Editing an antibody Fv against a GYD family protein

The target, a GYD family protein: MPHYVALLNWTEQGIRSVKETVKRAENAKAMARKLGGKLDVWYTMGKHDIVSIIEMPSDEAYNKFAVWLGSQGNVRTTTLKAWPQEEMSKIIDGLP

The starting Fv: VH: EVQLEESGGGLVTPGGSLRLSCAASGYTDSDSLASWVRQTPEKRLEWVAFISDSGLVTSYPDTVKGRFTISRDDAKNTLYLQMSSLQSEDTAMYYCTRLGYKDARYWGRGTTLTVSS VL: QAVVTQESALTTSPGETVTLTCRSSTGAVTGSNVPNWVQEKPDHLFTGLIGATSNRAAGVPVRFSGSLIGGKAALTITGAQTEDEAIYFCALEGATWAVFGGGTKLTVL

A model of the two together, with the target as the first chain:
């Protein structure tokens, strides 16, 4: 199953209503589950406000989730496609 | 294998209260979204309660909001639906459902509620 | 609010391909209202078939598939079997809510 690292920043709307962030994160977890995946949420100090590890059944499912999340107007997303060590090991074994 | 078993249904008079229970097996409780869905005598399915994995978010349609309360006890693998101010239109077969990680939505066999005078 | 509409009944024959549809009154079925398909068989036996528009549940025969066609959710049975005679419900779900269609009674003769 594909993995993603999402680096998130609050929009102006998102930070002005930051007291809603835990409820919004729970709703996002529920939507990810309904799209066949799951996500973790970590609130971070530094350049980004939230970091999430996300599993989705496909890039299309991830994109549906990311567009839905952005459409709520509370965060902007930078996406990194990611491979766990076990999957990376299989890539390494397949090198010419 | 996931199995869901509802209990606590019965006959109540209008205005009464009742609590439904749903025991689950084969799950890690913290990883499932849970809902109650009812099938009316007219065979229509209606969602009546939702609770998130952590229990921090609950949601209800306007038809039952303020009268029904969903809760979960993950230590006992059990989902509850507390119903009050019951009316004849609440007569239905009540099903619990759970949606886990990477799994289909699982349905119980249902428990019958009849609200009649 | 939103009304989810399905065909009330469809008849097919063993080996035929049949498609059940699911439409929302508020417009096209999109990523913000996620389609799911549930089968009801006698004695109130409900089985989740398809989640997230097209994700077949484990143990569900490969003849069942889910898709979006022309702004509708669709459940396609390729090579219907007599055991597929059942009532099929579509649910459209947001993050914390769901709306069910009226169900399609599929007869396999």
């Amino acid at each position: 199953m594909p993995h993603y690292v999402a680096l998130l920043n609050w929009t102006e709307q998102g930070i002005r209503s930051v007291k809603e962030t835990v409820k919004r994160a729970e709703n996002a977890k529920a939507m990810a589950r309904k799209l066949g995946g799951k996500l973790d949420v970590w609130y971070t100090m530094g350049k980004h406000d939230i970091v999430s590890i996300i599993e989705m059944p496909s890039d299309e499912a991830y994109n549906k989730f990311a567009v839905w999340l952005g459409s709520q107007g509370n965060v902007r997303t930078t996406t990194l496609k990611a491979w766990p060590q076990e999957e990376m090991s299989k890539i390494i074994d397949g090198l010419p | 294998e996931v199995q869901l078993e509802e209990s606590g249904g019965g006959l109540v008079t209008p205005g009464g209260s009742l609590r439904l229970s749903c025991a689950a097996s084969g799950y890690t409780d913290s990883d499932s979204l849970a809902s109650w869905v009812r099938q009316t005598p007219e065979k229509r399915l209606e969602w009546v309660a939702f609770i998130s994995d952590s229990g921090l978010v609950t949601s209800y349609p306007d038809t039952v909001k303020g009268r029904f309360t969903i809760s979960r006890d993950d230590a006992k693998n059990t989902l509850y639906l507390q119903m009050s101010s019951l009316q004849s239109e609440d007569t239905a077969m009540y099903y619990c459902t759970r949606l886990g990680y990477k799994d289909a939505r699982y349905w119980g066999r249902g428990t019958t509620l009849t609200v009649s005078s | 609010q939103a009304v989810v509409t399905q065909e009330s009944a469809l008849t097919t024959s063993p080996g035929e391909t049949v498609t059940l549809t699911c439409r929302s009154s508020t417009g096209a079925v999109t990523g913000s209202n996620v389609p799911n398909w549930v089968q009801e068989k006698p004695d109130h036996l409900f089985t989740g078939l398809i989640g997230a528009t097209s994700n077949r549940a484990a143990g569900v025969p490969v003849r069942f598939s889910g898709s979006l066609i022309g702004g509708k959710a669709a459940l396609t049975i390729t090579g219907a079997q007599t055991e597929d005679e059942a009532i099929y419900f579509c649910a459209l779900e947001g993050a914390t809510w769901a709306v069910f269609g009226g169900g399609t009674k599929l007869t396999v003769l």

The starting Fv sat across a target helix bearing Lys23, Glu26, Asn27, Ala30, Met31, Arg33, Lys34 and Leu35. Its CDR-H3 reached past the end of that helix to Gly37 and the strand residues Met1, Lys38 and Glu55. The prefixes H: and L: mark the binder's heavy and light chains, and residues without a prefix belong to the target. Numbering runs sequentially along each chain and follows no antibody scheme.

All structures and binding effects here are model predictions, and experiments might show something different. Each step edited the current lead, initially the starting Fv, and was compared with it.

Step 1. The edit L:G31W was predicted to leave binding about as it was. In CDR-L1, L:Gly31 had made no steady target contact, whereas the tryptophan lay against Lys64, Val67, Trp68 and Ser71. A broad ring can cover such a surface, but the added contact brought no clear benefit, and the edit was set aside.

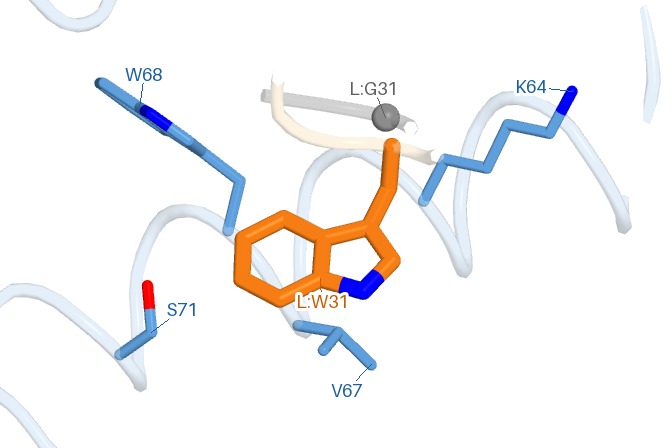
L:G31W beside target Lys64, Val67, Trp68 and Ser71, with the old side chain in gray, the new one in orange and target residues in blue. In every panel, a dashed line is a polar contact in that particular model; the text counts only contacts that most of the models share.

Step 2. With H:A34G and L:T96V, the binder's predicted affinity rose, and this design became the current lead. Position H:34 in CDR-H1 had no steady target contact before or after. In CDR-L3, L:Val96 only grazed Asn27 and Lys34, as the threonine had. The contacts did not explain the gain, and neither edit could be credited alone.

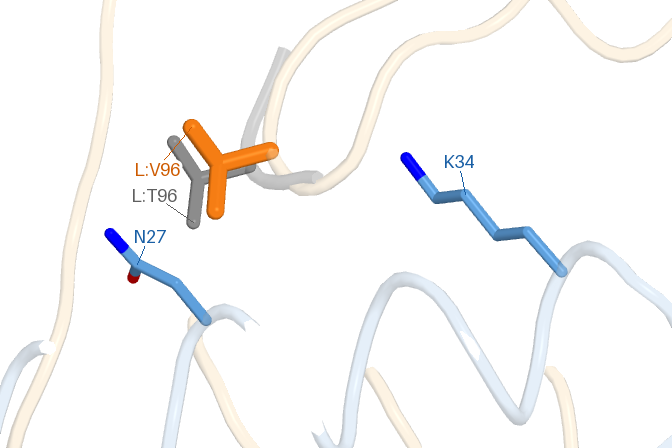
L:T96V with target Asn27 and Lys34.

Step 3. L:W97K was expected to weaken the complex and was not kept. L:Trp97 in CDR-L3 had made a backbone hydrogen bond to Lys34, which the new lysine hardly reached. L:Val34 gained packing on Met31, evidently too little to compensate. Removing the large ring may have unsettled the loop, and a positive charge was probably a poor neighbour for Lys34.

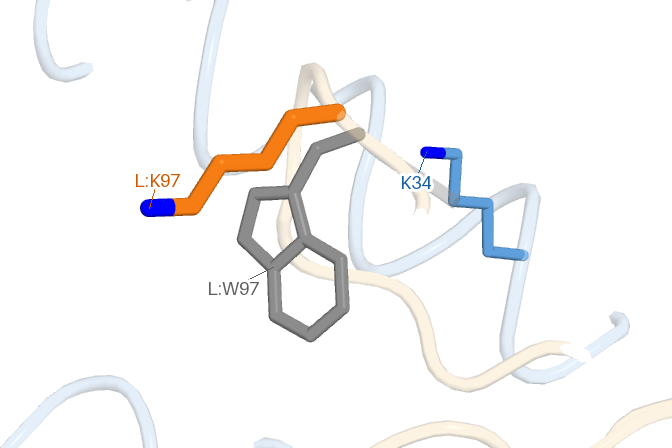
L:W97K with target Lys34.

Step 4. Together, H:G100D and L:E93D weakened predicted binding sharply, and the current lead stayed. H:Gly100 in CDR-H3 had brushed Arg33, while L:Glu93 in CDR-L3 had packed against Lys34 and formed a salt bridge with it. The variant could not be placed on the target with confidence, so its contacts were unknown. The shorter aspartate may have fallen short of Lys34, or CDR-H3 may have needed glycine's flexibility.

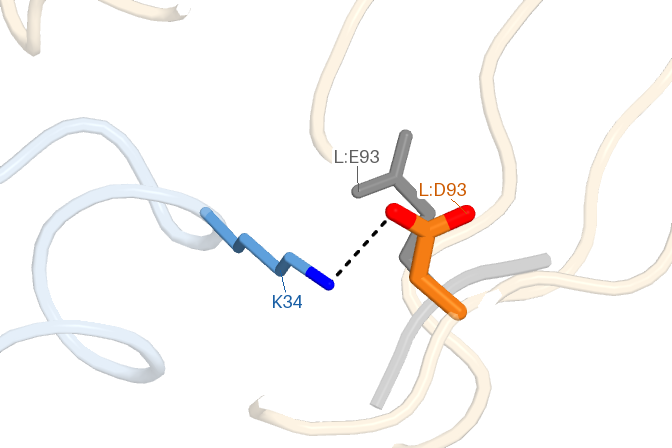
L:E93D with target Lys34.

Step 5. Once the binder carried H:Y101F and L:G31W, its modelled affinity increased, and both edits entered the current lead. H:Tyr101 in CDR-H3 had packed on Lys38 and hydrogen-bonded to Glu55. Phenylalanine gave up that bond but lay against Met1, Arg33, Gly37, Lys38 and Glu55. L:Trp31 packed on Lys64, which the glycine had only skimmed, and L:Val34 shifted from Leu35 to Met31. Since L:G31W alone had been neutral in an earlier background, the phenylalanine's wider packing was the likelier cause, though the edits may have cooperated.

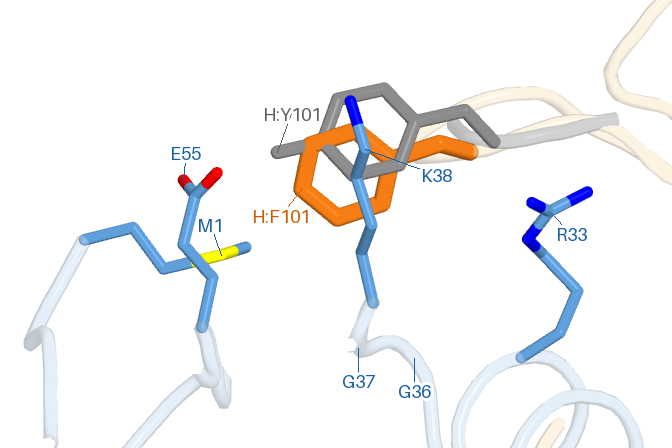
H:Y101F among target Met1, Arg33, Gly36, Gly37, Lys38 and Glu55.

Step 6. The pair L:A95H and L:V96S was expected to weaken the complex greatly and was dropped. Histidine kept the alanine's packing on Asn27 and Met31 and its backbone hydrogen bond to Lys34. Serine still grazed Lys34 but lost the valine's faint touch on Asn27. Such small contact changes did not account for the loss, although a bulkier L:95 or a more polar L:96 might have strained CDR-L3.

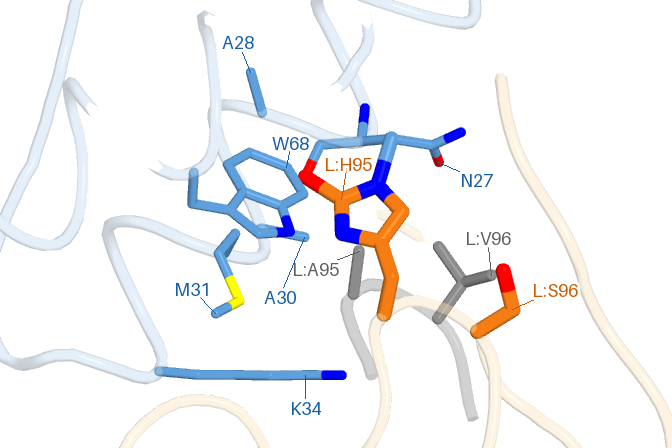
L:A95H and L:V96S near target Asn27, Ala30, Met31, Lys34 and Trp68.

Step 7. The predicted effect of H:T28I and H:D103G was weaker binding, so neither was carried forward. Position H:28 in CDR-H1 had no steady target contact with either side chain. H:Asp103 in CDR-H3 had none either, and its replacement just brushed Gly36. The losses lay elsewhere: H:Leu33 no longer packed on Lys34, and H:Asp53 lost its salt bridge with Arg33. This suggested an indirect shift in how the heavy chain sat.

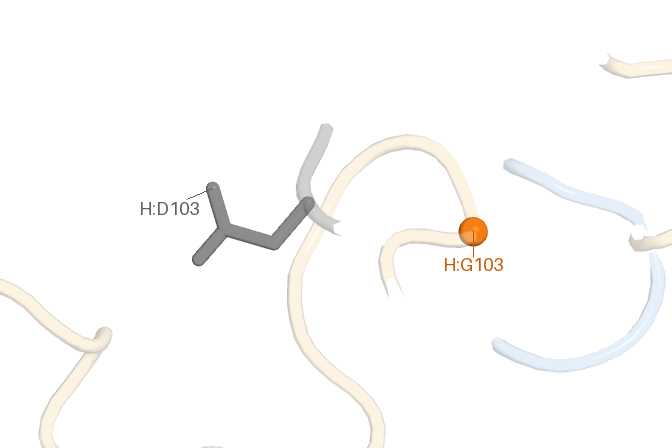
H:D103G, with the old binder laid onto the new pose and no target residue near enough to be drawn.

Step 8. With L:W31M and L:A95Y, computed affinity fell steeply, and the current lead was retained. L:Trp31 had rested on Lys64, and L:Ala95 had fitted against Asn27 and Met31 while making a backbone hydrogen bond to Lys34. No reliable pose emerged for the variant. Crowding at L:95 would fit both this result and step 6, but each time a second edit was present.

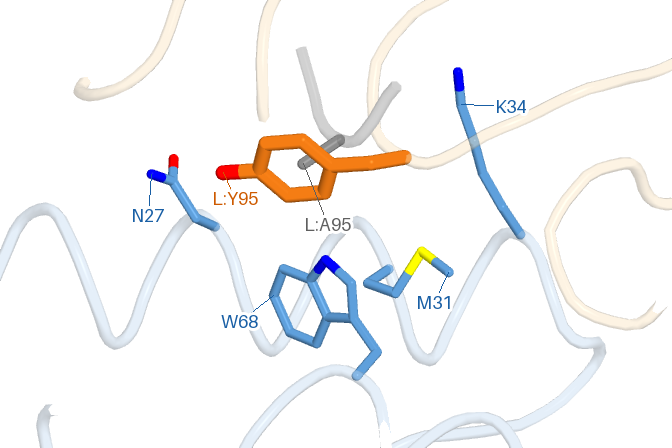
L:A95Y near target Asn27, Met31, Lys34 and Trp68.

Step 9. H:D103G on its own was expected to weaken the complex severely and was discarded. The glycine made only glancing contact with Arg33 and Gly36, while L:Val34 lost its packing on Met31 and Lys34. The aspartate therefore seemed to matter despite having no steady target contact, perhaps by holding CDR-H3 in a shape that supported both chains.

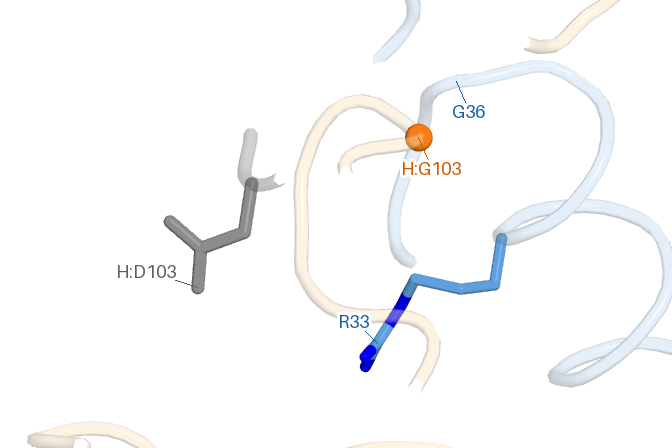
H:D103G near target Arg33 and Gly36, with the old binder laid onto the new pose.

Step 10. L:A57F strengthened predicted binding and joined the current lead. Neither alanine nor phenylalanine at this CDR-L2 position made steady contact with the target. The ring may have improved packing within the Fv, but the interface contacts offered no explanation.

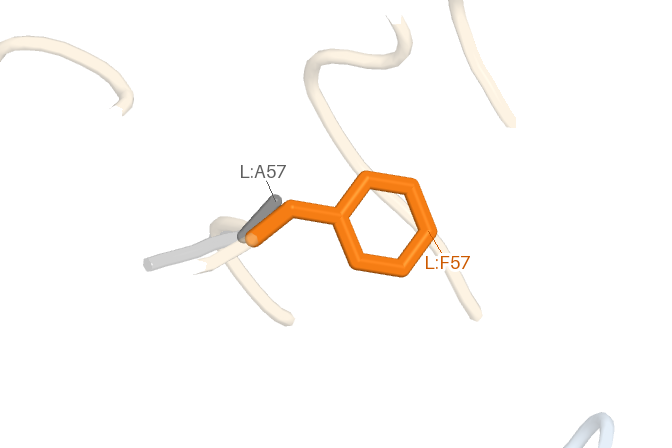
L:A57F, with no target residue near enough to be drawn.

Step 11. When the binder carried H:F101K and L:E93T, its predicted affinity dropped heavily, and both edits were rejected. The variant had no trustworthy pose. Lysine replaced a well-packed ring with a positive charge at a position that had faced Arg33 and Lys38. Threonine removed the acid that had paired with Lys34. Either change could plausibly have disrupted binding to this basic surface.

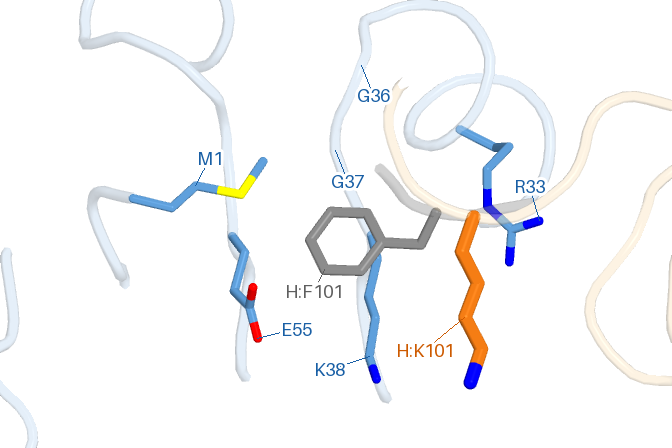
H:F101K among target Met1, Arg33, Gly37, Lys38 and Glu55.

Step 12. The CDR-H2 edits H:F50S and H:V57L were expected to leave the complex much weaker and were not adopted. H:Phe50 had touched Ala30 lightly, and serine made no steady contact. Leucine packed on Glu26 and Asn27, where valine had covered Lys23 and Glu26. L:Ala95 gained packing on Ala30, but H:Leu33 lost Ala30 and Arg33, and H:Leu99 lost its backbone hydrogen bond to Arg33. Either a cavity left by the ring or the longer leucine may have shifted the Fv on the helix.

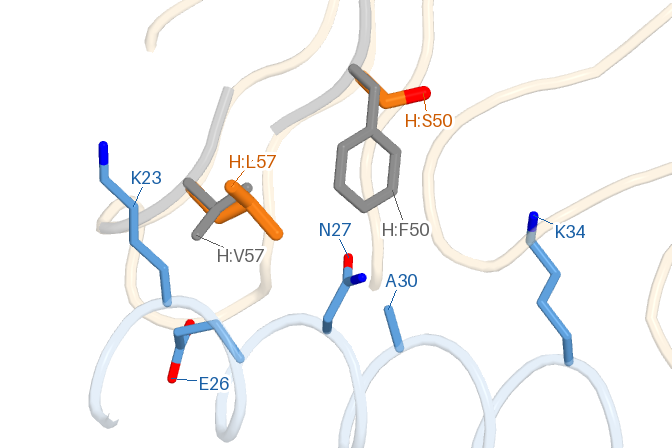
H:V57L and H:F50S near target Lys23, Glu26, Asn27, Ala30 and Lys34.

Step 13. What H:F101L did in the model was weaken binding, so the phenylalanine stayed. Leucine kept the packing on Arg33 and Lys38 but gave up Met1, Gly37 and Glu55, and neighbouring H:Lys102 also lost Met1. This single edit suggested that hydrophobicity was not enough, and that the patch suited the breadth of a flat ring.

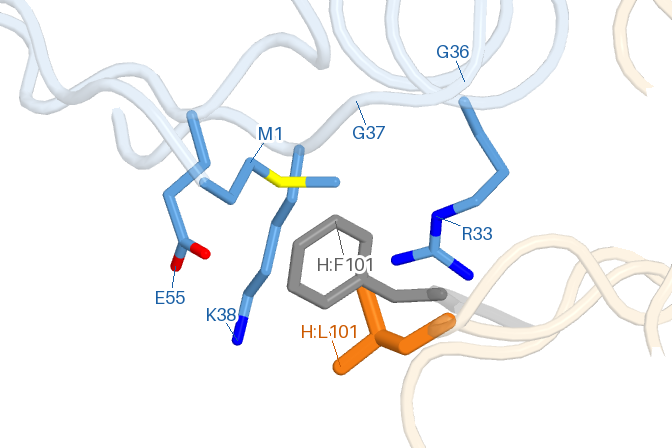
H:F101L among target Met1, Arg33, Gly37, Lys38 and Glu55.

Step 14. With H:L33I and H:G100D, predicted affinity fell a long way, leaving the current lead in place. H:Leu33 in CDR-H1 had packed on Ala30, Arg33 and Lys34, but isoleucine, which branches nearer the backbone, held only Lys34. H:Asp100 merely brushed Arg33, as glycine had, and formed no salt bridge. H:Phe101 also lost Arg33, and H:Lys102 lost Met1. Poorer fit on the helix and a distorted CDR-H3 were both possible causes.

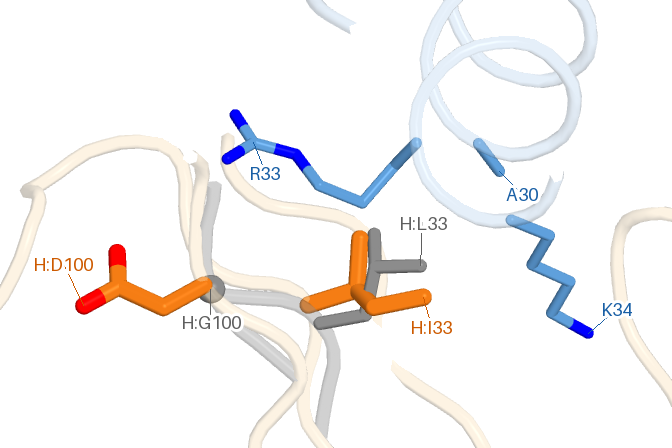
H:L33I and H:G100D near target Ala30, Arg33 and Lys34.

Step 15. H:L33S with H:F101M was expected to weaken the complex substantially, and the pair was not kept. The small serine scarcely reached Arg33 and lost the leucine's packing along the helix. Methionine retained Met1, Lys38 and Glu55 but not Arg33 or Gly37. H:Leu99 lost its backbone hydrogen bond to Arg33 as well. Relief of a like-charge contact between H:Asp53 and Glu26 apparently did not offset the looser hold on Arg33.

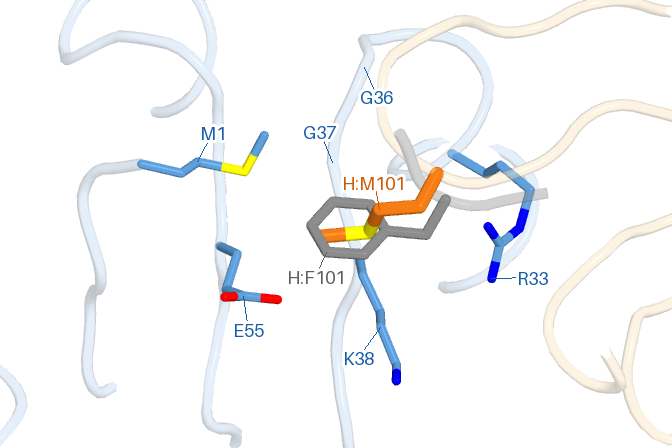
H:F101M among target Met1, Arg33, Gly37, Lys38 and Glu55.

The best design overall was the lead from step 10, carrying H:A34G, H:Y101F, L:G31W, L:A57F and L:T96V. It had a confidently modelled interface and was predicted to bind far better than the starting Fv.

Its sequence: VH: EVQLEESGGGLVTPGGSLRLSCAASGYTDSDSLGSWVRQTPEKRLEWVAFISDSGLVTSYPDTVKGRFTISRDDAKNTLYLQMSSLQSEDTAMYYCTRLGFKDARYWGRGTTLTVSS VL: QAVVTQESALTTSPGETVTLTCRSSTGAVTWSNVPNWVQEKPDHLFTGLIGATSNRFAGVPVRFSGSLIGGKAALTITGAQTEDEAIYFCALEGAVWAVFGGGTKLTVL

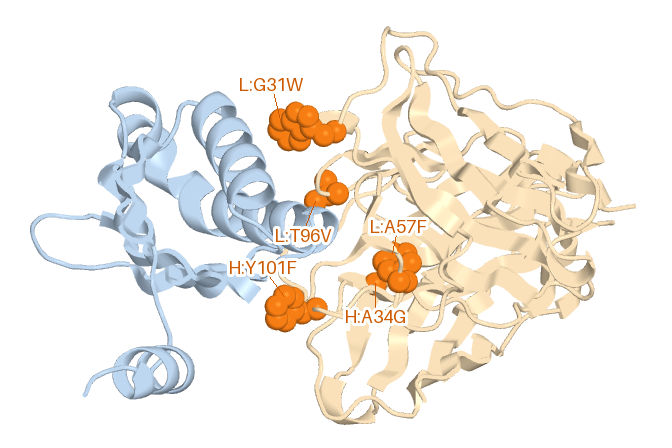
The whole final complex, with the target in pale blue, the binder in pale orange and the side chains that differ from the start as orange spheres.

For this target, the predictions favored a binder that surrounded Arg33 and Lys34 with nonpolar packing, backbone hydrogen bonds and acidic partners. H:Leu33 and H:Leu99 packed on both residues, H:Asp53 paired with Arg33, and L:Glu93 paired with Lys34. Backbone bonds linked H:Asp31 and H:Leu99 to Arg33, and L:Gly94 and L:Ala95 to Lys34. Further along the helix, H:Ser52 and H:Ser54 offered hydrogen bonds to Glu26. The patch around Met1, Gly37, Lys38 and Glu55 was best served by phenylalanine at H:101. L:Trp31 covered Lys64 and Trp68, though it showed no benefit alone.

The predictions also favored keeping L:Trp97, H:Asp103 and L:Phe57, although the last two made no steady target contact. They argued against lysine at L:97, glycine at H:103 and leucine at H:101. Less certainly, because the edits came in pairs, they discouraged enlarging L:Ala95, placing aspartate at H:100, and replacing H:Leu33, H:Phe50 or L:Glu93.